# Reading a Binding Site on a VapC45 PIN-like Domain, One Side Chain at a Time

Our target is a VapC45 PIN-like domain-containing protein from Cyclobacteriaceae, and the stretch shown may be one domain of it. PIN domains are best known from enzymes that cut RNA. The binder is a minibinder, a small protein built of helices.

Target sequence: MKALKILIDPCYPEPLVNSLMTIHELQEEKRFEIFSWYDGIEHNFPLAETIFLAVDHSKKGLTEVNIKQIEEGYRLFVMKVDGVLDFFEFAMTVFRVWPFIIEKSRENKNKKFCYTFKYGGRKLNRMKGIPIY

Starting binder sequence: MSREERVERIAREFLAAARRSDDMEEVVKRLFSRTPIMLVYQVLRRIVELLARERKEELSEELFERMKEAFSKFGFSPGLLDRLRRRAEEKLQ

Here is the predicted structure of the unmutated complex.
């Protein structure tokens, strides 16, 4: 079984991405690989192996980039952000939800999905009624 | 046609349309509607590389700023085009 590729939106600072990769290596979890989107766009990963970790600054719904990702069948985790004032809290938010991201990725491996989580939050919320086409 | 050839064609078509248009949002909208999202990322990087070769001409700078505004309205992260431009300039040395 090939590893799932988690592509991290460029809105995430590169040092945070590097930190996630380092911590992930300590977990000895070989079923996932973590990429910045810069590296991810160099690869032509299959849809079934690709997960986006994105950010959305809109107050309601999703931006057109995220909607397009969903419409094309990508699996999506989206941090909803209303003012990022503290990079430590931003990073802590990602680390707090990370185990659930891994869990949901494996539970839904053959099905597209979109989960959201809030800046400062600790849980994932599944978005309902997302068009799948 | 290879993926690289397709990216090049789309990038050059985008630039041609963007230079003729007063409505950058419509040009970006058409790119999104006609192009898979992963290819859009590759096309955007190529567009910025092409503009970097023109470097610092007033027309290129105005176009770049219009692109930044338009792409941000579609949900691209702030500063993405600036980061792509810095990477492109580093390649040119």
């Amino acid at each position: 079984m090939k590893a799932l590729k988690i592509l991290i939106d460029p809105c995430y600072p590169e040092p945070l991405v590097n930190s996630l990769m380092t911590i992930h290596e300590l977990q000895e979890e070989k079923r996932f690989e973590i990429f910045s989107w810069y590296d991810g766009i160099e690869h032509n990963f299959p849809l079934a192996e690709t997960i986006f970790l994105a950010v959305d600054h809109s107050k309601k719904g999703l931006t057109e980039v995220n909607i397009k990702q969903i419409e094309e069948g990508y699996r999506l985790f989206v941090m909803k952000v209303d003012g990022v004032l503290d990079f430590f809290e931003f990073a802590m938010t990602v680390f707090r939800v990370w185990p659930f991201i891994i869990e949901k990725s494996r539970e839904n491996k053959n099905k597209k999905f979109c989960y959201t989580f809030k800046y400062g939050g600790r849980k994932l919320n599944r978005m309902k009624g997302i068009p799948i086409y | 046609m290879s993926r690289e050839e397709r990216v090049e064609r789309i990038a050059r078509e985008f630039l041609a349309a963007a230079r003729r248009s007063d409505d950058m949002e419509e040009v970006v909208k058409r790119l999104f509607s006609r192009t898979p999202i992963m290819l859009v990322y590759q096309v955007l990087r190529r567009i910025v590389e092409l503009l970097a070769r023109e470097r610092k001409e007033e027309l290129s700078e105005e176009l770049f700023e219009r692109m930044k505004e338009a792409f941000s309205k579609f949900g691209f992260s702030p500063g993405l085009l600036d980061r792509l431009r810095r990477r492109a300039e580093e390649k040119l040395q």

Every structure and every verdict on binding here is computed; nothing has been measured, and whether any of these designs really binds is unknown.

## The site and the starting pose

The target offers a mixed surface. Trp37, Tyr38 and Ile41 form a greasy, partly aromatic patch, with Pro10 and Cys11 beside it. Further along come Val65, Lys68, Gln69, Glu72 and Tyr74, where oily and charged groups sit side by side. Acidic residues, Glu14, Asp39 and Glu42, are scattered around the edge.

The binder meets this surface mainly with helix 3 and helix 5, helped by the loops that lead into them. In the starting pose, Ile37, Met38, Tyr41, Gln42 and Arg45 of helix 3 face the target, as do Leu80, Arg83, Leu84 and Arg87 of helix 5. Each design below is made from the best design so far and compared with it.

## Two helices over Trp37

The first design carries two mutations, Tyr41Lys in helix 3 and Leu80Tyr in helix 5. Tyr41 lies against the target's Trp37 and Ile41 and hydrogen-bonds to Gln69. Leu80 rests on Pro10 and Trp37.

Together they score above the start, so both are carried forward. Lys41 keeps all of the old tyrosine's contacts, while Tyr80 leaves Trp37 and settles on Pro10 and Cys11. The contacts don't explain the gain, and the pair alone cannot tell us which mutation earns it.

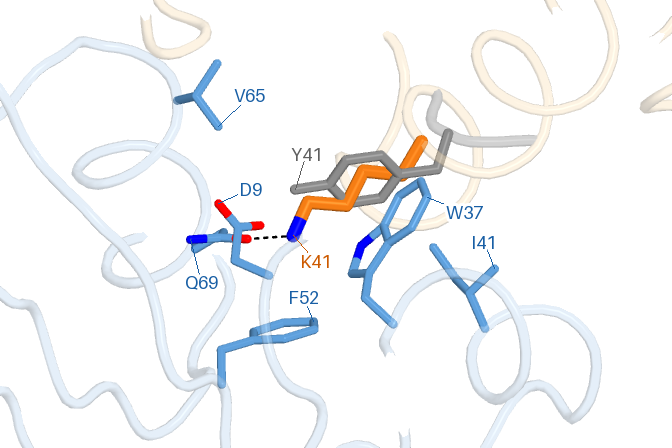
Close-up of Tyr41Lys, with the old side chain in gray, the new one in orange and the target's residues, Asp9, Trp37, Ile41, Phe52, Val65 and Gln69, in blue. In every panel, a dashed line is a polar contact in that particular model; the text counts only contacts that most of the models share.

## Where helix 3 begins

Next comes Ile37Gln, near the start of helix 3. Ile37 nestles among the target's Val65, Lys68, Gln69, Glu72 and Tyr74, and its backbone hydrogen-bonds to Glu72.

This design falls far below the best design so far, and the mutation is dropped. The model no longer settles on a trustworthy placement for the binder, so there are no new contacts to read. A likely reason is polarity: glutamine puts an amide where an oily side chain had been lying against Val65 and Tyr74.

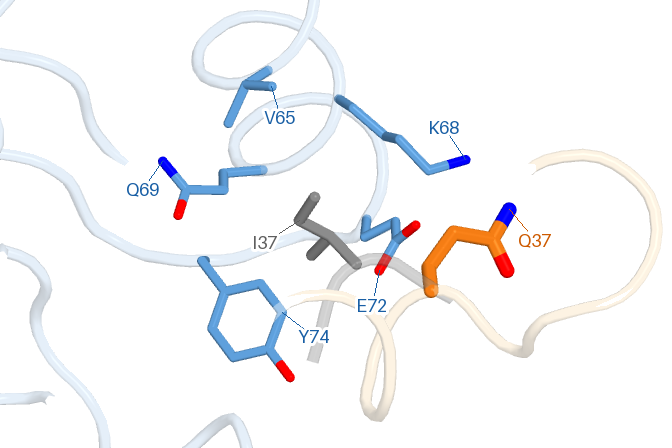
Close-up of Ile37Gln, the variant laid onto the earlier design's pose, with target residues Val65, Lys68, Gln69, Glu72 and Tyr74.

One residue earlier, in the loop, is Pro36Leu. The proline has only a glancing contact with the target's Glu72.

Predicted binding is reduced, and Pro36 stays. Yet Leu36 reaches Glu72 more fully than proline did. Elsewhere, Lys41 loses its contact with Ile41, and the backbone of Gly75 loses its hydrogen bond to Thr63. These shifts may matter, but the contacts don't give a clear cause.

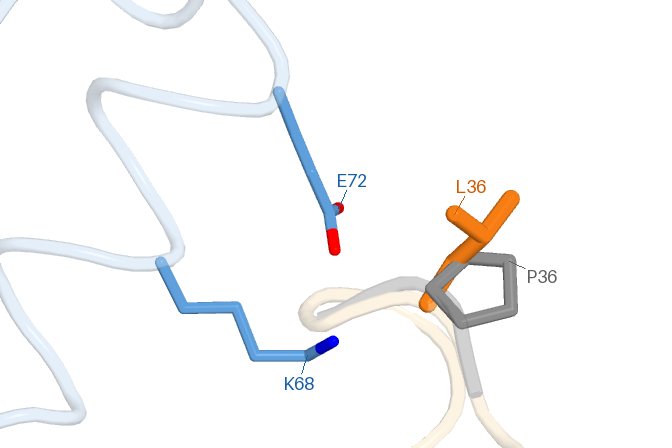
Close-up of Pro36Leu, with target residues Lys68 and Glu72.

## Helix 1 and the middle of helix 3

Now a pair: Glu4Phe in helix 1 and Gln42Ile in helix 3. Glu4 has no lasting contact with the target. Gln42 lies on the target's Ile41, and its side chain hydrogen-bonds to that residue's backbone and to Asn44.

The modelled interaction gets much weaker, and neither mutation is kept. Phe4 still finds no steady partner on the target, and Ile42 keeps the contact with Ile41 but gives up both hydrogen bonds. With two changes made at once, the blame can't be assigned.

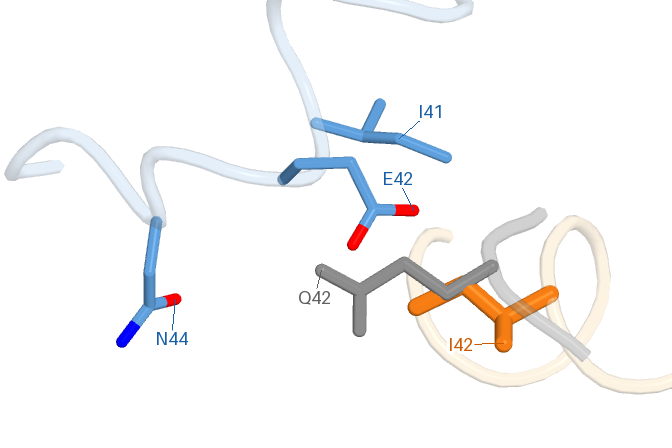
Close-up of Gln42Ile, with target residues Ile41, Glu42 and Asn44.

## The loop into helix 5, and the helix itself

Gly75Tyr changes the loop before helix 5. Glycine has no side chain to offer, but its backbone hydrogen-bonds to the target's Thr63.

The mutation is predicted to destabilize the complex severely, so glycine remains. No reliable pose comes back. Size is the simplest suspect: a bulky ring now has to fit where there was no side chain at all.

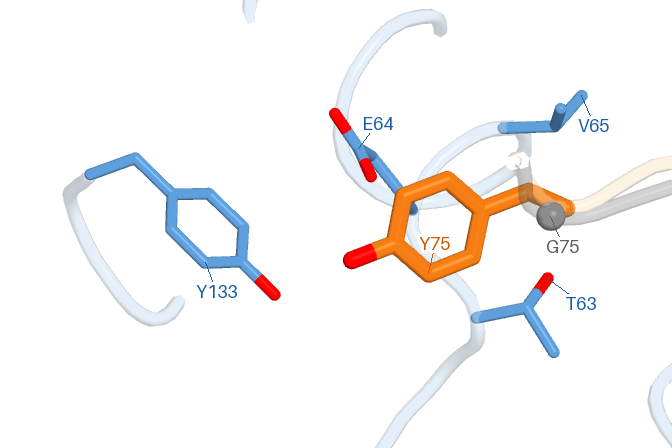
Close-up of Gly75Tyr, the variant laid onto the earlier design's pose, with target residues Thr63, Glu64, Val65 and Tyr133.

The next design combines Ile37Glu with Arg87Val. We have met Ile37 in its pocket of Val65, Lys68, Gln69, Glu72 and Tyr74. Arg87, in helix 5, forms salt bridges with the target's Glu14 and Asp39 and lies along Tyr38.

Predicted affinity decreases sharply, and both mutations are set aside. Again the pose is lost. Glutamate is polar where isoleucine was oily, which echoes the glutamine result at the same position, but the share due to Arg87Val remains unknown.

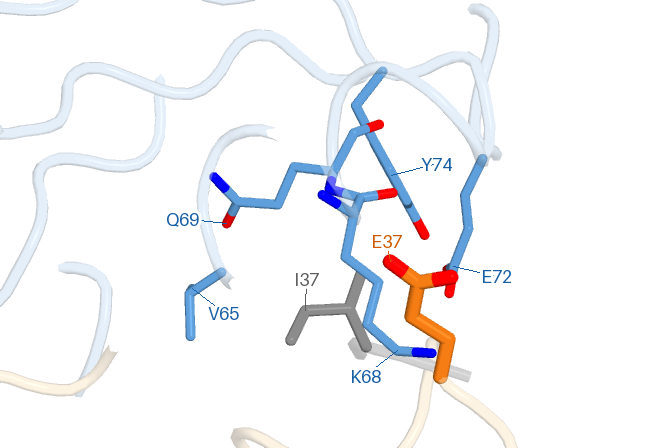
Close-up of Ile37Glu, the variant laid onto the earlier design's pose, with target residues Val65, Lys68, Gln69, Glu72 and Tyr74.

## Back along helix 3

Gln42Leu returns to a position we have seen, this time alone. The glutamine touches Ile41 and hydrogen-bonds to that residue's backbone and to Asn44.

Predicted binding is essentially unchanged, so the best design so far keeps Gln42. Leu42 still rests on Ile41, without the hydrogen bonds. Oily contact may make up for the lost polar ones, so their loss is a poor explanation for the earlier drop with Glu4Phe and Gln42Ile.

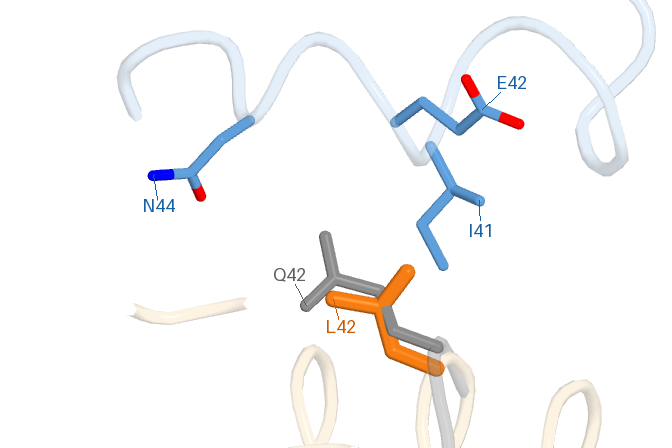
Close-up of Gln42Leu, with target residues Ile41, Glu42 and Asn44.

Met38Val and Arg87Asn arrive together. Met38 reaches the target's Ile41, Phe52 and Tyr74; Arg87 holds its salt bridges to Glu14 and Asp39 and its contact with Tyr38.

The pair scores far below the best design so far and goes no further. Val38 touches Trp37, Ile41 and Tyr74 but no longer Phe52, while Asn87 only grazes Tyr38. Both new side chains are smaller, and lost reach may contribute, though the design can't say at which position.

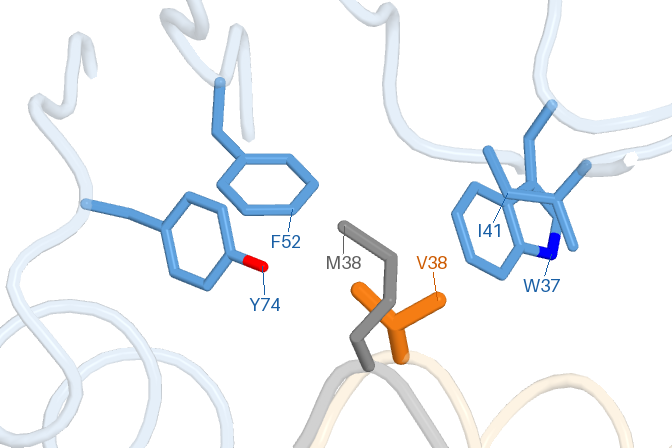
Close-up of Met38Val, with target residues Trp37, Ile41, Phe52 and Tyr74.

## Helix 4 and the acidic edge

Phe74Trp, in helix 4, comes with Arg87Leu. Phe74 lies against the target's Val65, and Arg87 is again the partner of Glu14, Asp39 and Tyr38.

The complex is predicted to be far less stable, and the best design so far stands. Trp74 now touches Glu64 and shares a backbone-to-backbone hydrogen bond with Val65. Leu87 keeps Tyr38 but, having no charge, cannot form the salt bridges. That loss may hurt, but the tryptophan is an equally open suspect.

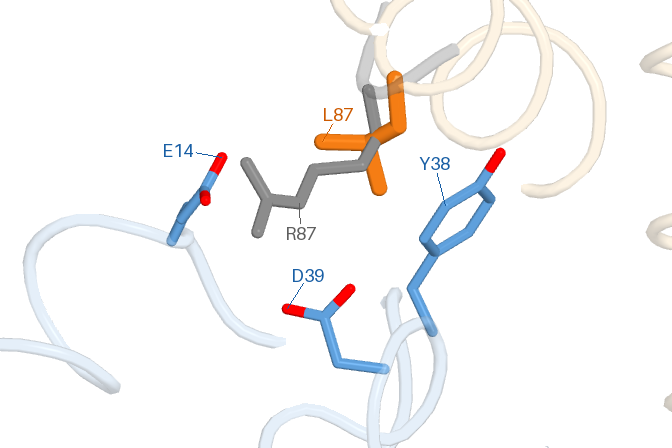
Close-up of Arg87Leu, with target residues Glu14, Tyr38 and Asp39.

Arg87Tyr tests the position by itself, replacing the same salt bridges to Glu14 and Asp39 and the same contact with Tyr38.

This design scores level with the best design so far, and arginine is retained. Tyr87 lies against both Glu14 and Tyr38. A large aromatic side chain can apparently offset the lost charge here, so the salt bridges don't look indispensable.

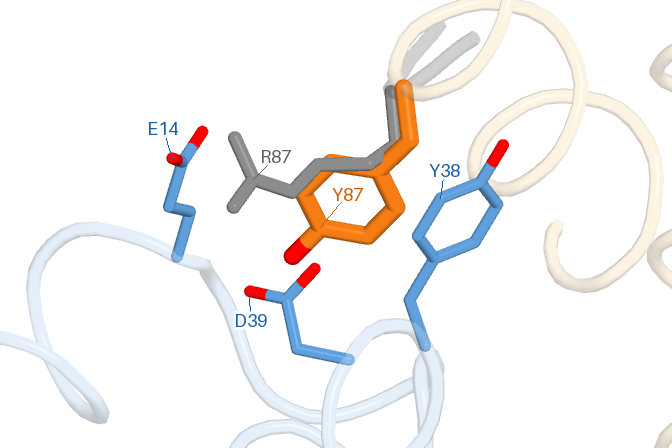
Close-up of Arg87Tyr, with target residues Glu14, Tyr38 and Asp39.

Gly75Ile goes back to the loop, where the glycine's backbone hydrogen-bonds to Thr63.

The modelled interaction collapses to far below the best design so far, and the mutation is rejected. No dependable pose survives. Isoleucine is smaller than tyrosine and not aromatic, so added bulk of any kind looks like the likelier problem.

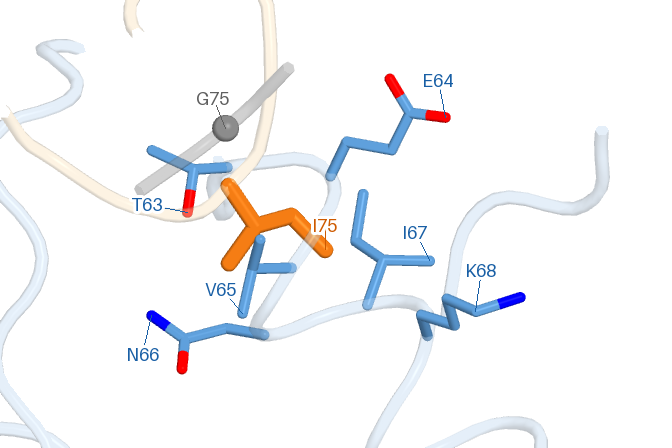
Close-up of Gly75Ile, the variant laid onto the earlier design's pose, with target residues Thr63, Glu64, Val65, Asn66, Ile67 and Lys68.

Lys91Arg sits near the end of helix 5. Lys91 lies on Tyr38 and forms a salt bridge with Asp39.

Predicted affinity stays about where it was, and Lys91 is kept. Arg91 makes the same two contacts, as we might expect when one positive side chain replaces another.

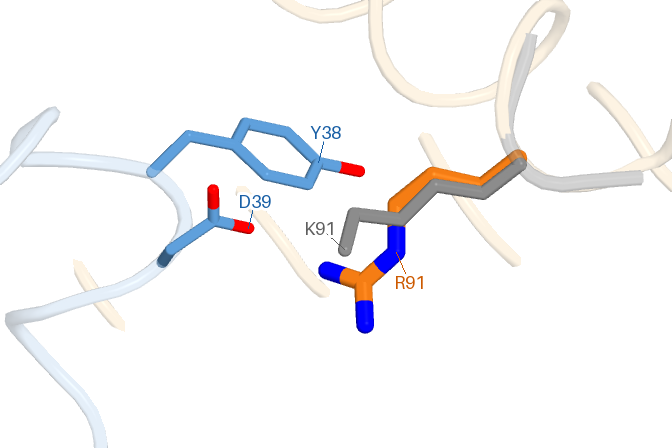
Close-up of Lys91Arg, with target residues Tyr38 and Asp39.

## Around Gln69, Lys68 and Thr63

Lys41Met revisits helix 3. Lys41 touches Trp37 and Ile41 and hydrogen-bonds to Gln69.

Predicted binding is reduced, so the lysine stays. Met41 actually touches more of the surface, adding Phe52 and lying against Gln69, but it can't hydrogen-bond through its side chain as lysine and tyrosine do. That lost polar link is a plausible reason for the drop.

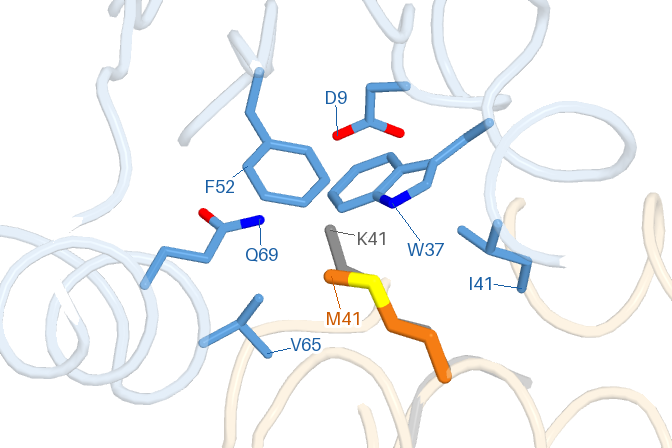
Close-up of Lys41Met, with target residues Asp9, Trp37, Ile41, Phe52, Val65 and Gln69.

Ser33Thr is a small change in the loop before helix 3. Ser33 makes only slight contact with the target's Lys68.

The score hardly moves, and serine remains. Thr33 gains a backbone hydrogen bond to Lys68, with no visible benefit. The two side chains are close in size and polarity, which fits the flat result.

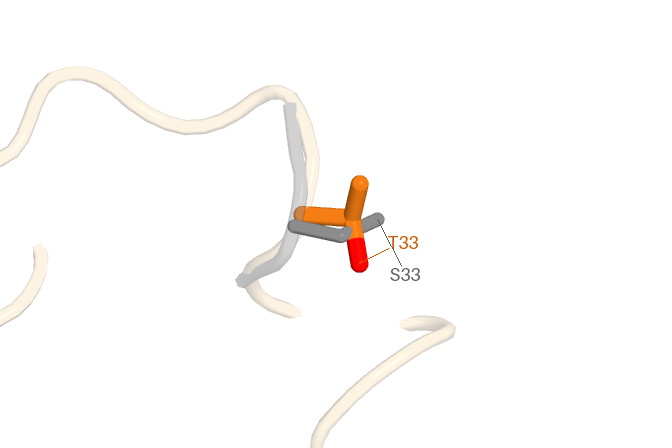
Close-up of Ser33Thr, with no target residue close enough to be drawn.

Gly75Met gives the loop a long, flexible side chain in place of the glycine whose backbone bonds to Thr63.

It is predicted to destabilize the complex badly, and glycine is kept. Once more the pose can't be trusted. Tyrosine, isoleucine and methionine differ in shape but all add bulk, so a lack of room is the reading that fits all three.

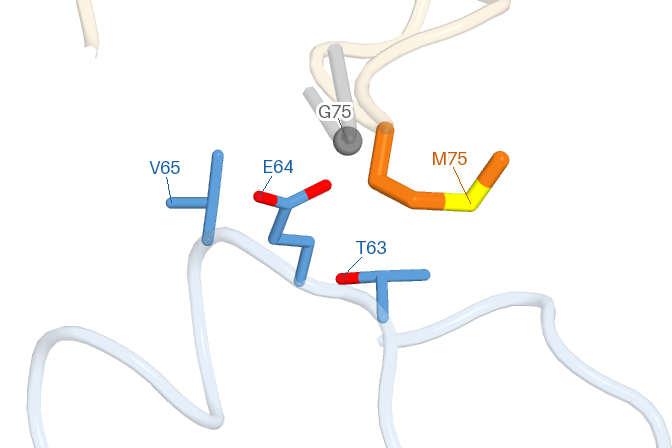
Close-up of Gly75Met, the variant laid onto the earlier design's pose, with target residues Thr63, Glu64 and Val65.

## From Pro10 across to Val65

Tyr80Leu restores the starting residue in helix 5 while Lys41 stays in place. Tyr80 rests on Pro10 and Cys11.

Predicted binding is improved, and this becomes the best design so far. Leu80 touches Pro10, Trp37 and Tyr38, a good match for a compact oily side chain. The design now differs from the start only by Tyr41Lys, so that mutation looks favorable in its own right.

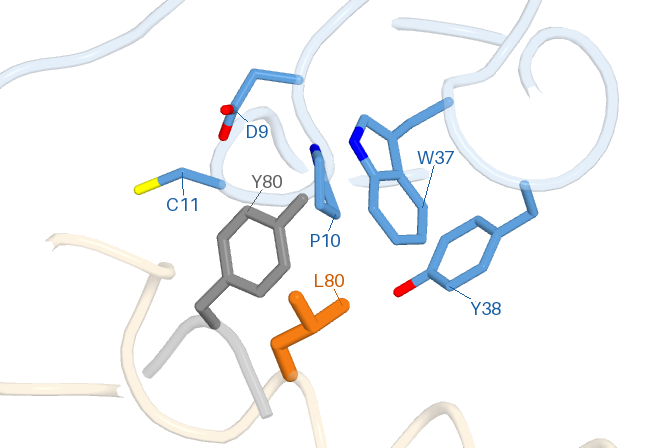
Close-up of Tyr80Leu, with target residues Asp9, Pro10, Cys11, Trp37 and Tyr38.

Thr35Glu lies in the loop before helix 3. Thr35 hydrogen-bonds to Lys68 through its backbone.

The design scores above its parent, and Glu35 is carried forward. The backbone bond to Lys68 survives, and elsewhere Arg3 gains a hydrogen bond to Asn44. An acidic residue near a lysine could help through charge, but no side-chain contact shows it, so the cause stays open.

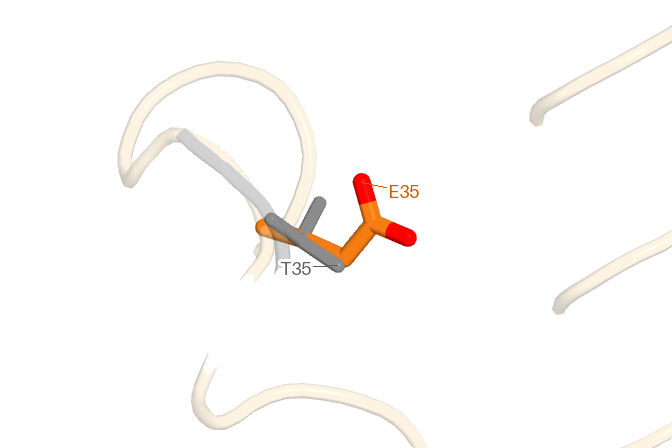
Close-up of Thr35Glu, with no target residue close enough to be drawn.

Phe76Gly strips a side chain from the loop before helix 5. Phe76 lies against the target's Val65.

The modelled interaction gets weaker, and Phe76 stays. Gly76 gains backbone hydrogen bonds to His57 and Thr63, but they don't make up the difference. Losing the aromatic contact with Val65 is the likely cost.

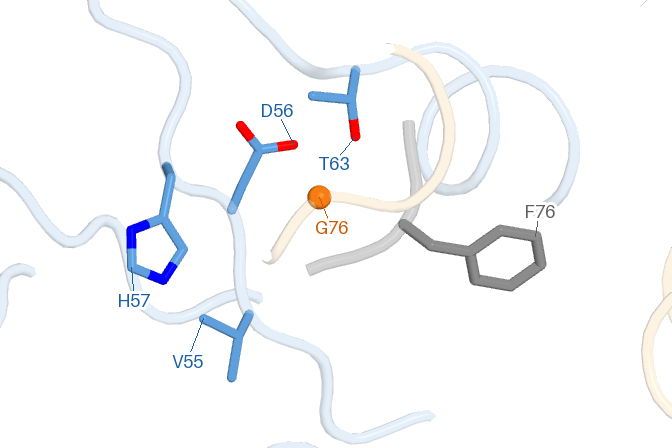
Close-up of Phe76Gly, the old binder laid onto the new pose, with target residues Val55, Asp56, His57 and Thr63.

## The resulting complex

The overall best is therefore the design with Tyr41Lys and Thr35Glu, and with leucine back at position 80. It scores far above the start, and its predicted pose is a confident one.

Best binder sequence: MSREERVERIAREFLAAARRSDDMEEVVKRLFSREPIMLVKQVLRRIVELLARERKEELSEELFERMKEAFSKFGFSPGLLDRLRRRAEEKLQ

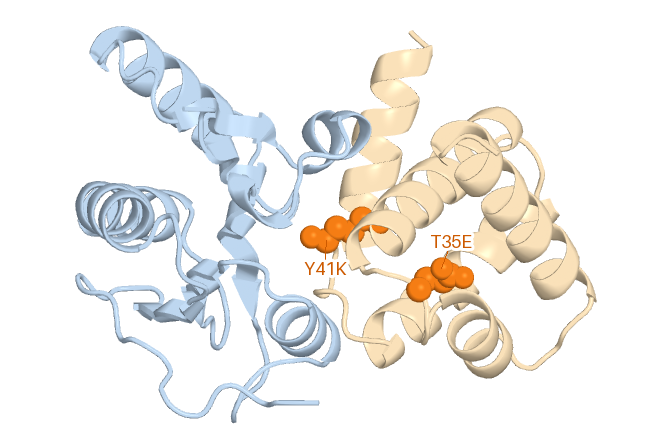
The whole final complex, with the target in pale blue, the binder in pale orange and the side chains that differ from the start as orange spheres.

## What this target wants from a binder

The predictions favor an oily residue at binder position 37, against the target's Val65 and Tyr74. Glutamine alone fails badly there, and glutamate fails in a pair. Position 80 favors leucine over tyrosine, at least with Lys41 present, where it can meet Pro10 and Trp37. Phe76 earns its place over glycine beside Val65.

Position 41 favors a side chain that touches Trp37 and also hydrogen-bonds to Gln69: lysine does best, ahead of tyrosine, and methionine falls behind lysine. Glutamate is favored over threonine at 35, for reasons the contacts leave unclear. Position 75 should stay glycine, since every larger residue tried there ruins the predicted pose. Proline is preferred to leucine at 36.

Some places are forgiving. Position 42 accepts glutamine or leucine, 33 serine or threonine, and 91 either positive residue. Position 87, facing Glu14, Asp39 and Tyr38, takes arginine or tyrosine equally well; valine, asparagine and leucine appear only in failing pairs, so their own effects are unknown. The same doubt covers Met38Val, Phe74Trp, Glu4Phe and Gln42Ile.

The broad pattern is to keep oily side chains over the greasy patches, place polar or positive groups where Gln69 and the acidic edge can meet them, and avoid adding bulk in the tight loop beside Thr63.